The target is photoactive yellow protein from Bacteroidota, in a sequence that may be one domain of it, and the binder is an 87-residue minibinder.

Target sequence: MAKTLNFSEQDAFRVLDDAPEVVLDQADFGIIKMTRKGEVMHYNPYESALAGIAPQDALGKNFFTQIAPCTNNFMVAARFMQEEEPVDETIPYVFTYKMTPTKVTLRLLAPRGEDHVYLLVKKE

Starting binder, the first parent sequence: PSREEEIEFYKKTLKLGEKFLNGEISVEEKLERIDELIEEYAENEEMKKHLIMMANRGGDLPPSEEMHRRNAREQIRFVKKKLKKLQ

Predicted starting complex, target first:
């Protein structure tokens, strides 16, 4: 349970919150933990390899404006910044890392009343 | 800008999103008209930054027409919620 994370986990937000960082770092999908405004709190090795950004270089940066400007729109960033509705949605997406389009599946996790959110990224 | 001017801005951006989705204007034309609205309603640099954020003009453009259409649908949903709160 805590040692194997599932991209499609039904109770994903709680499972991710309870997981030690070493478990997040072993996941076979990208995990970005951030504030609702996009300040990165955790950035796992899978996402690091996909994006070409070292985890320590991502920490404290704004995900939407500094790391992944292709998400600074109404499909992703705006979904996290609003607190009126809970968000648990899985959508197809295209990242433009290194000027190369990469097809991914995104899962947006932003339950009501939480001070942080998760973006999960699975390469197709 | 007054509350009434903010409502007017949102109503106009809403119409542009709808025209794009209906095939009446291109994505380039939609974006150009949004930039014109930001300049029209921005009374100072602080307001301009706010309007850019609310119109989400600060990010990279989606790479495909399909993603532009998805983004416009989300924009319309967002703007409608804002209008309900302001009105």
């Amino acid at each position: 349970m805590a040692k194997t994370l599932n991209f499609s986990e039904q109770d994903a937000f709680r499972v991710l919150d309870d997981a030690p960082e070493v478990v997040l770092d072993q996941a076979d999908f990208g995990i970005i933990k951030m504030t609702r405004k996009g300040e990165v709190m955790h950035y796992n090795p899978y996402e690091s390899a996909l994006a070409g950004i070292a985890p320590q270089d991502a920490l404290g940066k704004n995900f939407f404006t500094q790391i992944a400007p292709c998400t600074n729109n109404f499909m992703v960033a705006a979904r996290f910044m609003q607190e009126e509705e809970p968000v648990d949605e899985t959508i197809p997406y295209v990242f433009t890392y290194k000027m190369t389009p990469t097809k991914v599946t995104l899962r947006l996790l932003a339950p009501r009343g939480e001070d942080h959110v998760y973006l999960l990224v699975k390469k197709e | 800008p007054s509350r009434e001017e903010e409502i007017e801005f949102y109503k106009k951006t809403l119409k542009l999103g709808e025209k794009f989705l209906n095939g009446e204007i291109s994505v380039e034309e939609k974006l150009e008209r949004i930039d014109e609205l930001i300049e029209e309603y921005a009374e100072n640099e602080e307001m301009k930054k706010h309007l850019i954020m609310m119109a989400n003009r600060g990010g990279d453009l989606p790479p495909s027409e399909e993603m532009h259409r998805r983004n416009a649908r989300e924009q319309i949903r967002f703007v409608k919620k804002k209008l309900k709160k302001l009105q």

Every structure and every binding outcome below is a computed estimate drawn from predicted interfaces; none has been measured in a laboratory.

Consider a variant with two swaps in the binder: glutamate in place of Asp60 and glutamine in place of Glu74. Asp60 sits in a loop, where its backbone hydrogen-bonds to the backbone of the target's Pro69. Glu74, on helix 4, lies against the target's Phe74 and Met75. Does the pair tend to improve or spoil predicted binding?

It tends to spoil it, and by a large margin, so the parent sequence stands. The model gives no trustworthy placement for either new side chain, so the contacts cannot say why. One possibility is that losing the negative charge at position 74 matters, since the target's Arg79 is close by.

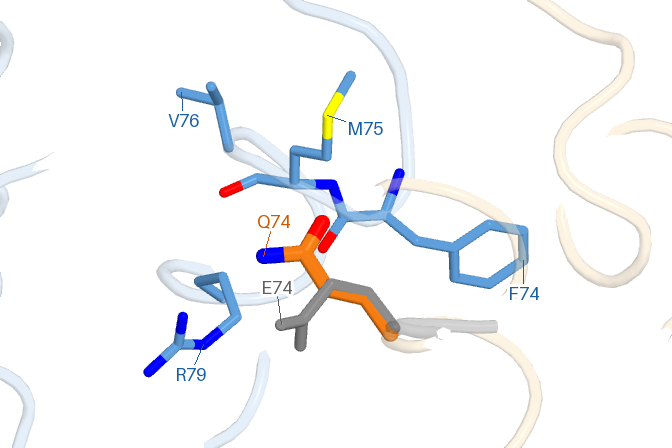
Glutamine in place of the binder's Glu74, laid onto the earlier design's pose, with the old side chain gray, the new one orange and the target's Phe74, Met75, Val76 and Arg79 blue. Each close-up shows one of several predicted models, with close polar atoms joined by dashes; the text counts only contacts that most of the models share.

Now take the same two positions in the same parent sequence, but put alanine in place of Asp60 and leucine in place of Glu74. The first swap trims a loop side chain resting on the target's Pro69; the second puts a greasy side chain where a charged one met the target's Phe74 and Met75. Evaluate the effect on predicted affinity.

Predicted affinity decreases sharply, and neither swap is kept. Again the new contacts are not reliably modelled. Both swaps remove a negative charge, which may be the trouble, but the pair cannot show which loss counts for more.

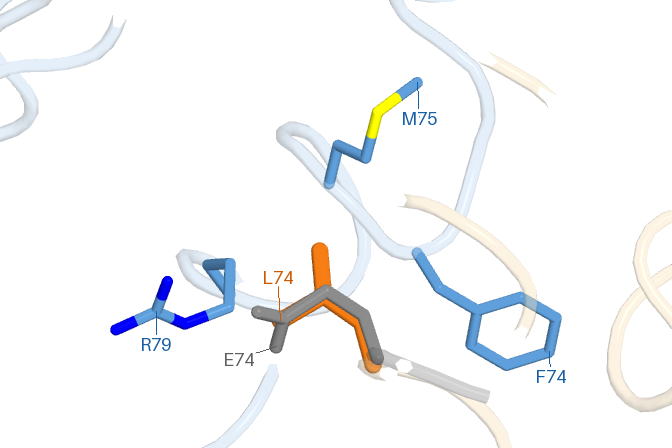
Leucine in place of the binder's Glu74, laid onto the earlier design's pose, with the target's Phe74, Met75 and Arg79.

Next, methionine in place of Gln75 and alanine in place of Lys81, both on the binder's helix 4. Gln75 rests on the target's Phe74, while Lys81 only grazes the target's Glu85. Categorise the variant: affinity-enhancing, affinity-reducing or affinity-neutral?

Affinity-enhancing, by prediction, and plainly so. Both swaps are carried forward into a new parent sequence. Met75 still covers the target's Phe74, and Ala81 makes no steady contact. The likely reason is that a flexible, hydrophobic side chain suits an aromatic ring better than a polar amide does, though the swap at 81 was not tested apart.

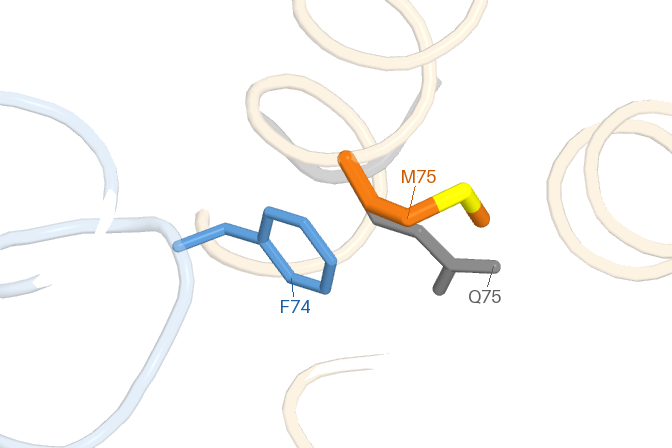
Methionine in place of the binder's Gln75, beside the target's Phe74.

Two conservative swaps follow on helix 4: lysine in place of Arg70 and aspartate in place of Glu74. Arg70 lies on the target's Met75, and its side chain hydrogen-bonds to the backbone of Pro92. Glu74 touches the target's Phe74 and Met75 and now forms a salt bridge with Arg79. Both charges are preserved. Does the variant strengthen the predicted hold on the target?

No, predicted binding gets much weaker, and the parent sequence is unchanged. No new contact is modelled with confidence. Since charge is conserved, size is the natural suspect: aspartate is shorter than glutamate and may not reach as well. The lysine could equally be at fault.

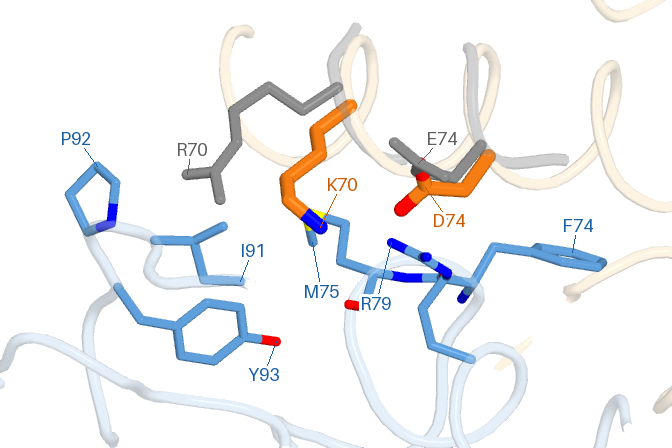
Lysine in place of Arg70 and aspartate in place of Glu74 on the binder, laid onto the earlier design's pose, with the target's Phe74, Met75, Arg79, Ile91, Pro92 and Tyr93.

What of arginine in place of Asn56 together with phenylalanine in place of Asp60? Both are loop positions. Asn56 touches the target's Asn73 and Phe74, and its side chain hydrogen-bonds to the backbone of Asn73; Asp60 holds Pro69 as before. Do these swaps tend to improve or spoil predicted binding?

They tend to spoil it, clearly though not drastically, and the parent sequence remains. Arg56 finds no steady partner on the target. Phe60 still rests on the target's Pro69, but the backbone hydrogen bond is gone. Elsewhere the binder's Met54 gains the target's Ala78, and Arg77 gains a salt bridge with Glu89. Those gains presumably fail to repay the lost hydrogen bonds.

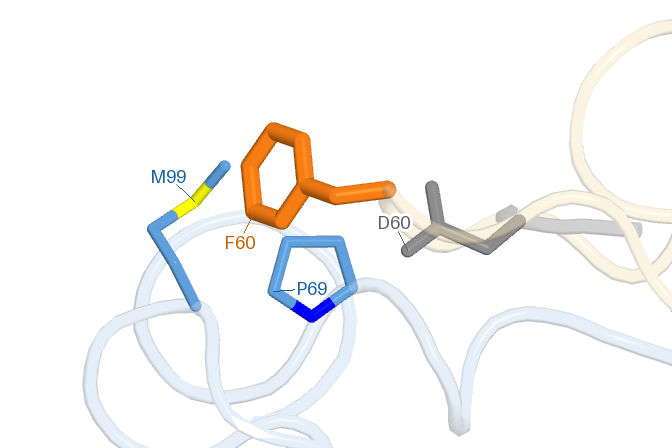
Phenylalanine in place of the binder's Asp60, with the old binder laid onto the new pose and the target's Pro69 and Met99 shown.

Return to helix 4, with phenylalanine in place of Asn71 and leucine in place of Met75. The side chain of Asn71 hydrogen-bonds to the backbone of the target's Phe74 and lies against Phe74 and Met75; the binder's own Met75 covers that same Phe74. Evaluate the effect on predicted affinity.

A large decrease, so both swaps are dropped. The model does not settle the new side chains. Phenylalanine cannot make asparagine's side-chain hydrogen bond, which is a plausible cause, but leucine's share is unknown.

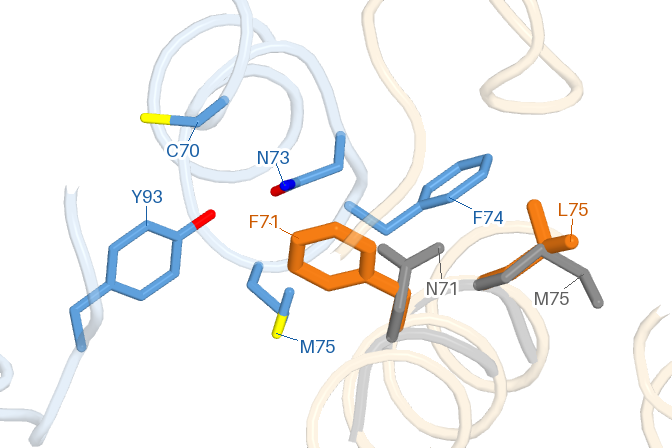
Phenylalanine in place of Asn71 and leucine in place of Met75 on the binder, laid onto the earlier design's pose, with the target's Cys70, Asn73, Phe74, Met75 and Tyr93.

Keep leucine in place of the binder's Met75, but pair it with lysine in place of Met67. Met67, also on helix 4, nestles among the target's Met75, Tyr93 and Val94. Is this variant affinity-enhancing, affinity-reducing or affinity-neutral?

Affinity-reducing, and strongly so in the prediction; the parent sequence holds. Neither new residue is placed with confidence. A positive charge is likely a poor guest among such largely hydrophobic neighbours, although the leucine at 75 has now appeared in two losing pairs and may contribute.

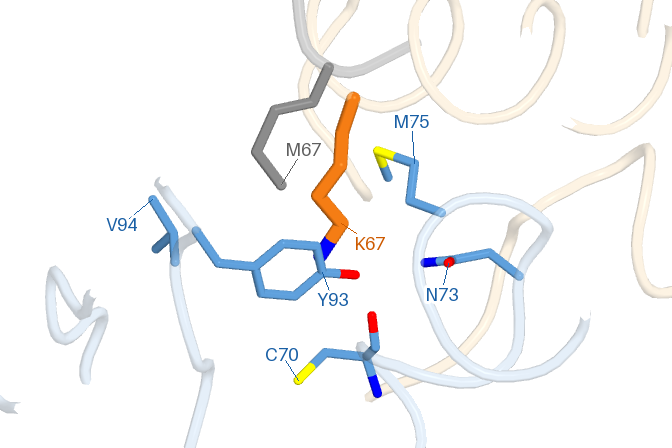
Lysine in place of the binder's Met67, laid onto the earlier design's pose, with the target's Cys70, Asn73, Met75, Tyr93 and Val94.

Suppose aspartate takes the place of Asn71 and valine the place of Phe78, both on helix 4. Asn71 has its hydrogen bond to the backbone of the target's Phe74, and the binder's Phe78 lies against that same residue. Does the variant strengthen the predicted grip?

No, it gets far weaker, and the parent sequence is retained. Yet the listed contacts survive: Asp71 keeps the hydrogen bond, and Val78 still meets the target's Phe74. The contacts therefore do not explain the drop. Valine's smaller surface is one possible factor, the new charge at 71 another.

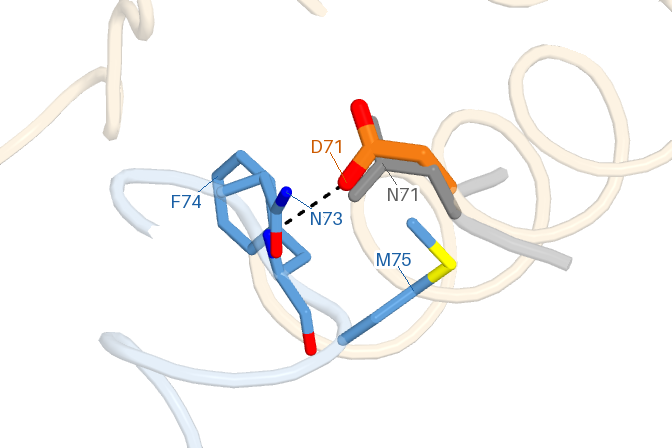
Aspartate in place of the binder's Asn71, with the target's Asn73, Phe74 and Met75.

Here the swaps are small: valine in place of Ala55, at helix 3, and asparagine in place of Asp60, in the loop. Ala55 only skims the target's Phe74. Asp60 lies against Pro69 and shares a backbone hydrogen bond with it. Does predicted binding tend to improve or spoil?

It tends to spoil, heavily, and neither swap is kept. Val55 skims the target's Phe74 just as alanine did, and Asn60 keeps the backbone hydrogen bond while losing its side chain's contact with Pro69. So slight a change in contacts hardly accounts for so large a fall; the lost negative charge at 60 may play a part.

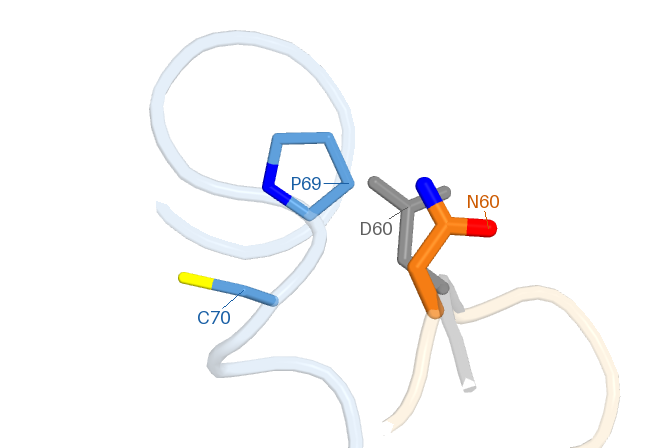
Asparagine in place of the binder's Asp60, with the target's Pro69 and Cys70.

Now lysine in place of Pro62 and alanine in place of Glu74. The loop residue Pro62 rests on the target's Met75. Glu74 touches Phe74 and Met75 and forms its salt bridge with Arg79. Evaluate the effect on predicted affinity.

Predicted affinity falls steeply, leaving the parent sequence in place. The new contacts are too uncertain to read. Alanine can neither form the salt bridge nor cover as much surface, which probably hurts, while lysine at 62 brings a charge to the target's Met75.

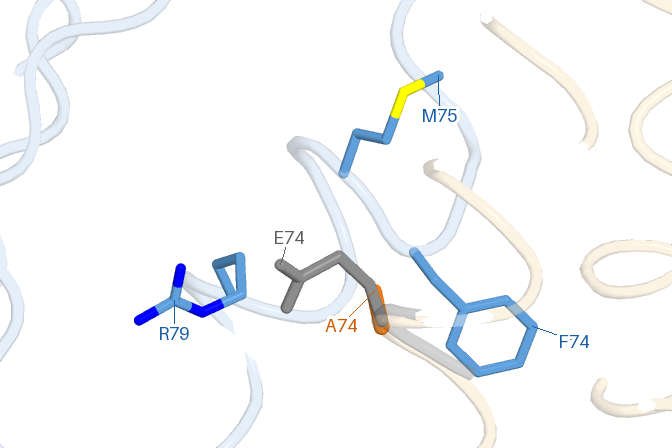
Alanine in place of the binder's Glu74, laid onto the earlier design's pose, with the target's Phe74, Met75 and Arg79.

Consider isoleucine in place of the loop residue Pro63, which touches the target's Val94, with methionine in place of Phe78, which covers the target's Phe74. All four side chains are hydrophobic. How would you categorise the pair: enhancing, reducing or neutral?

Affinity-reducing, with a large predicted loss, so the parent sequence carries on. No dependable contacts are modelled for either residue. Isoleucine lacks proline's rigidity, which may unsettle the loop, but methionine at 78 cannot be cleared on this evidence.

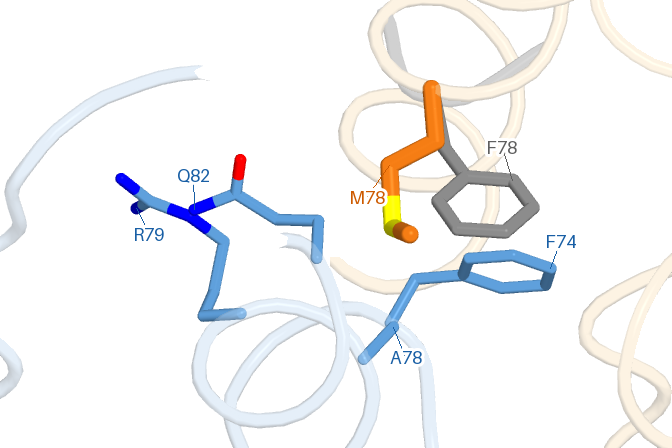
Methionine in place of the binder's Phe78, laid onto the earlier design's pose, with the target's Phe74, Ala78, Arg79 and Gln82.

Methionine in place of Phe78 comes round again, this time beside leucine in place of Ala55, the helix 3 residue that scarcely meets the target's Phe74. Does this combination strengthen the predicted hold?

No, predicted binding stays roughly where it was, and the parent sequence is not replaced. Leu55 now reaches the target's Phe74 properly, Met78 touches Phe74 and Ala78, and the binder's Asn56 gains a hydrogen bond to Asn72. Methionine, still large and hydrophobic, seems able to stand in for phenylalanine here. That casts more suspicion on isoleucine at 63 in the previous variant, unless Leu55 is compensating.

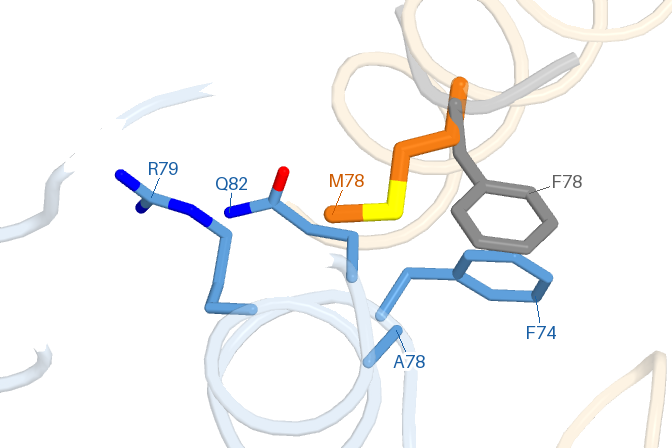
Methionine in place of the binder's Phe78, with the target's Phe74, Ala78, Arg79 and Gln82.

Two binder residues without steady target contacts change next: phenylalanine in place of His50, on helix 3, and valine in place of Ile76, on helix 4. Do they tend to improve or spoil predicted binding?

They tend to improve it, by a large margin, and both enter the new parent sequence. Phe50 now lies against the target's Phe74, whereas Val76 still touches nothing steadily. The binder's Met53 also gains Asn72, Asn56 hydrogen-bonds to Asn73, and the backbone of Asp60 hydrogen-bonds to Thr96. A hydrophobic aromatic meeting another is the likeliest source of the gain, though valine was never tried alone.

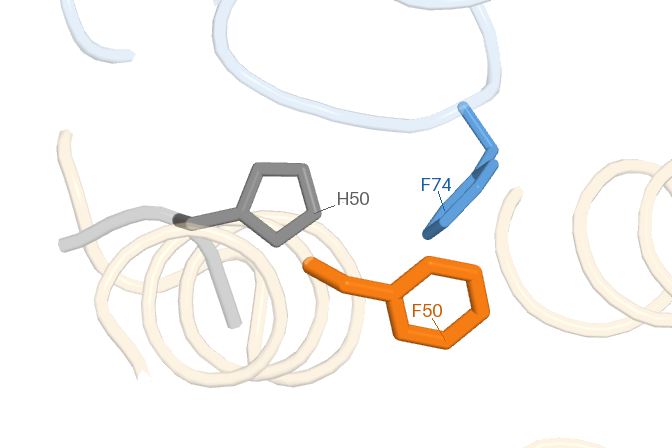
Phenylalanine in place of the binder's His50, with the old binder laid onto the new pose and the target's Phe74 shown.

From this parent sequence, try isoleucine in place of Met53 and lysine in place of Asn71. Met53, on helix 3, touches the target's Asn72, Asn73 and Phe74; Asn71 keeps its hydrogen bond to the backbone of Phe74. Evaluate the effect on predicted affinity.

It drops severely, and both swaps are discarded. The new side chains have no reliable placement. Lysine's added charge and length may suit position 71 badly, and isoleucine is stiffer than methionine; the pair does not separate the two.

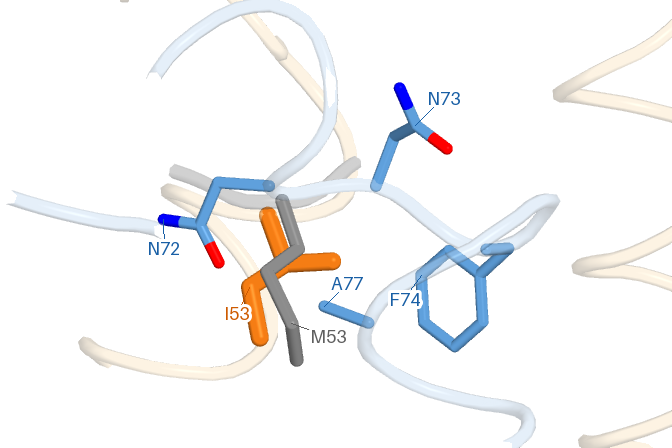
Isoleucine in place of the binder's Met53, with the target's Asn72, Asn73, Phe74 and Ala77.

Next, leucine in place of Phe50 and tyrosine in place of Asn71. Phe50 lies on the target's Phe74, and Asn71 holds that residue's backbone. Enhancing, reducing or neutral?

Affinity-reducing, by a wide predicted margin; the parent sequence stays. Leu50 merely brushes the target's Phe74 and Met81. Tyr71 meets Asn73 and Met75 but loses the hydrogen bond to Phe74, probably because it is so much bulkier than asparagine. The binder's Met53 and Met54 pick up new contacts, while Asp60 loses Thr96 and Met67 loses the target's Met75.

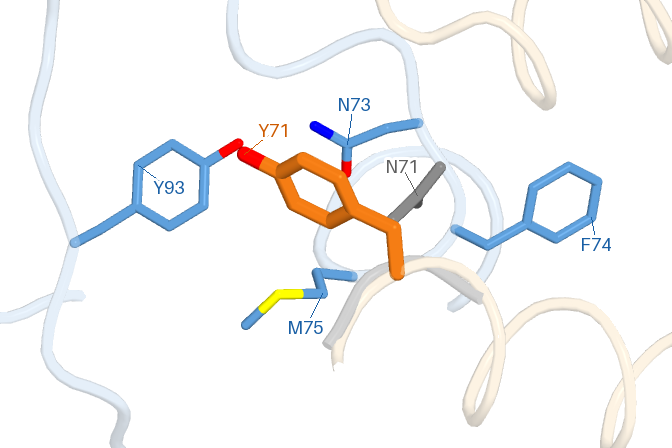
Tyrosine in place of the binder's Asn71, with the target's Asn73, Phe74, Met75 and Tyr93.

Leucine in place of Phe50 returns, now with serine in place of Gly58, a loop residue that lightly meets the target's Pro69 and Cys70. Does this variant strengthen predicted binding?

No, binding is expected to stay about the same, so the parent sequence is kept. Leu50 does cover the target's Phe74 this time, Ser58 rests on Pro69, and Met53 and Met54 gain Ala78 and Phe74 respectively. Leucine is hydrophobic too, which may be enough here. By comparison, tyrosine at 71 looks the likelier culprit in the preceding variant, unless serine is masking a cost.

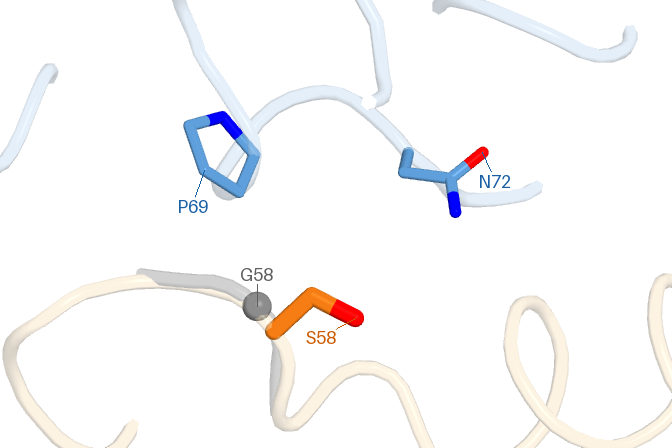
Serine in place of the binder's Gly58, with the target's Pro69 and Asn72.

Finally, glutamate in place of Asp60 and proline in place of Lys85. In this parent sequence Asp60 touches the target's Thr96 and Met99; its backbone hydrogen-bonds to Thr96, and its side chain to the backbone of Lys98 and Met99. Lys85, on helix 4, forms a salt bridge with Glu84. Do the swaps tend to improve or spoil predicted binding?

They seem to do neither, and the parent sequence is not replaced. Glu60 keeps all those hydrogen bonds, as its matching charge might allow. Pro85 has no steady contact, so the lost salt bridge appears to cost little, or else Glu60 offsets it.

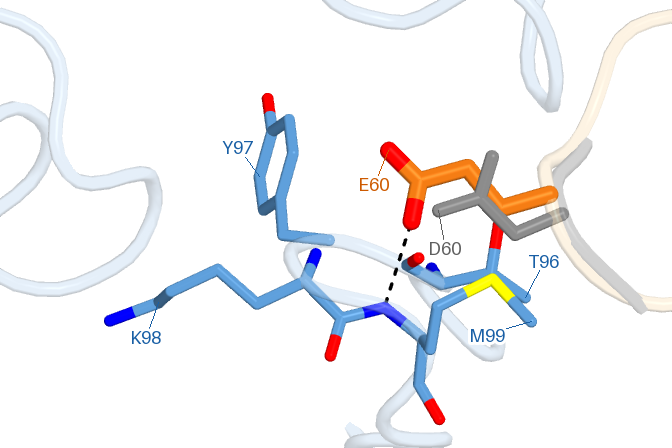
Glutamate in place of the binder's Asp60, with the target's Thr96, Tyr97, Lys98 and Met99.

The best design overall is therefore the parent sequence used in these last variants, which is predicted to bind far better than the starting binder. It carries four swaps: phenylalanine in place of His50, methionine in place of Gln75, valine in place of Ile76 and alanine in place of Lys81.

Final binder: PSREEEIEFYKKTLKLGEKFLNGEISVEEKLERIDELIEEYAENEEMKKFLIMMANRGGDLPPSEEMHRRNAREMVRFVKAKLKKLQ

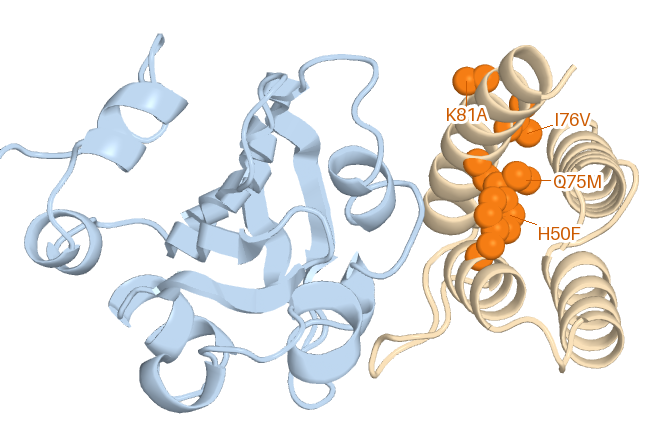
The whole final complex, with the target pale blue, the binder pale orange and the side chains that differ from the start as orange spheres.

What do the predictions favor against this target? Above all, cover for its exposed Phe74. Binder positions 50, 75 and 78 all meet that ring and favor sizeable hydrophobic side chains: phenylalanine at 50, with leucine a possible substitute; methionine at 75; phenylalanine or perhaps methionine at 78, where valine appeared in a losing pair. Around the ring, polar positions look exacting. Asn71 holds the backbone of the target's Phe74, and all four replacements tried there came in sharply losing pairs. Glu74, near the target's Arg79, fared the same with glutamine, leucine, aspartate and alanine, so both its charge and its length seem worth keeping.

In the loop, position 60 favors an acid: glutamate was tolerated in the final parent sequence, while alanine, asparagine and phenylalanine all came with losses. The predictions also favor keeping Met53, Asn56, Pro62, Pro63, Met67 and Arg70, though each was changed only once and always alongside another swap. Position 85 looks more forgiving. Best avoided are a lysine among the target's hydrophobic residues and the loss of a side chain that holds the target's backbone.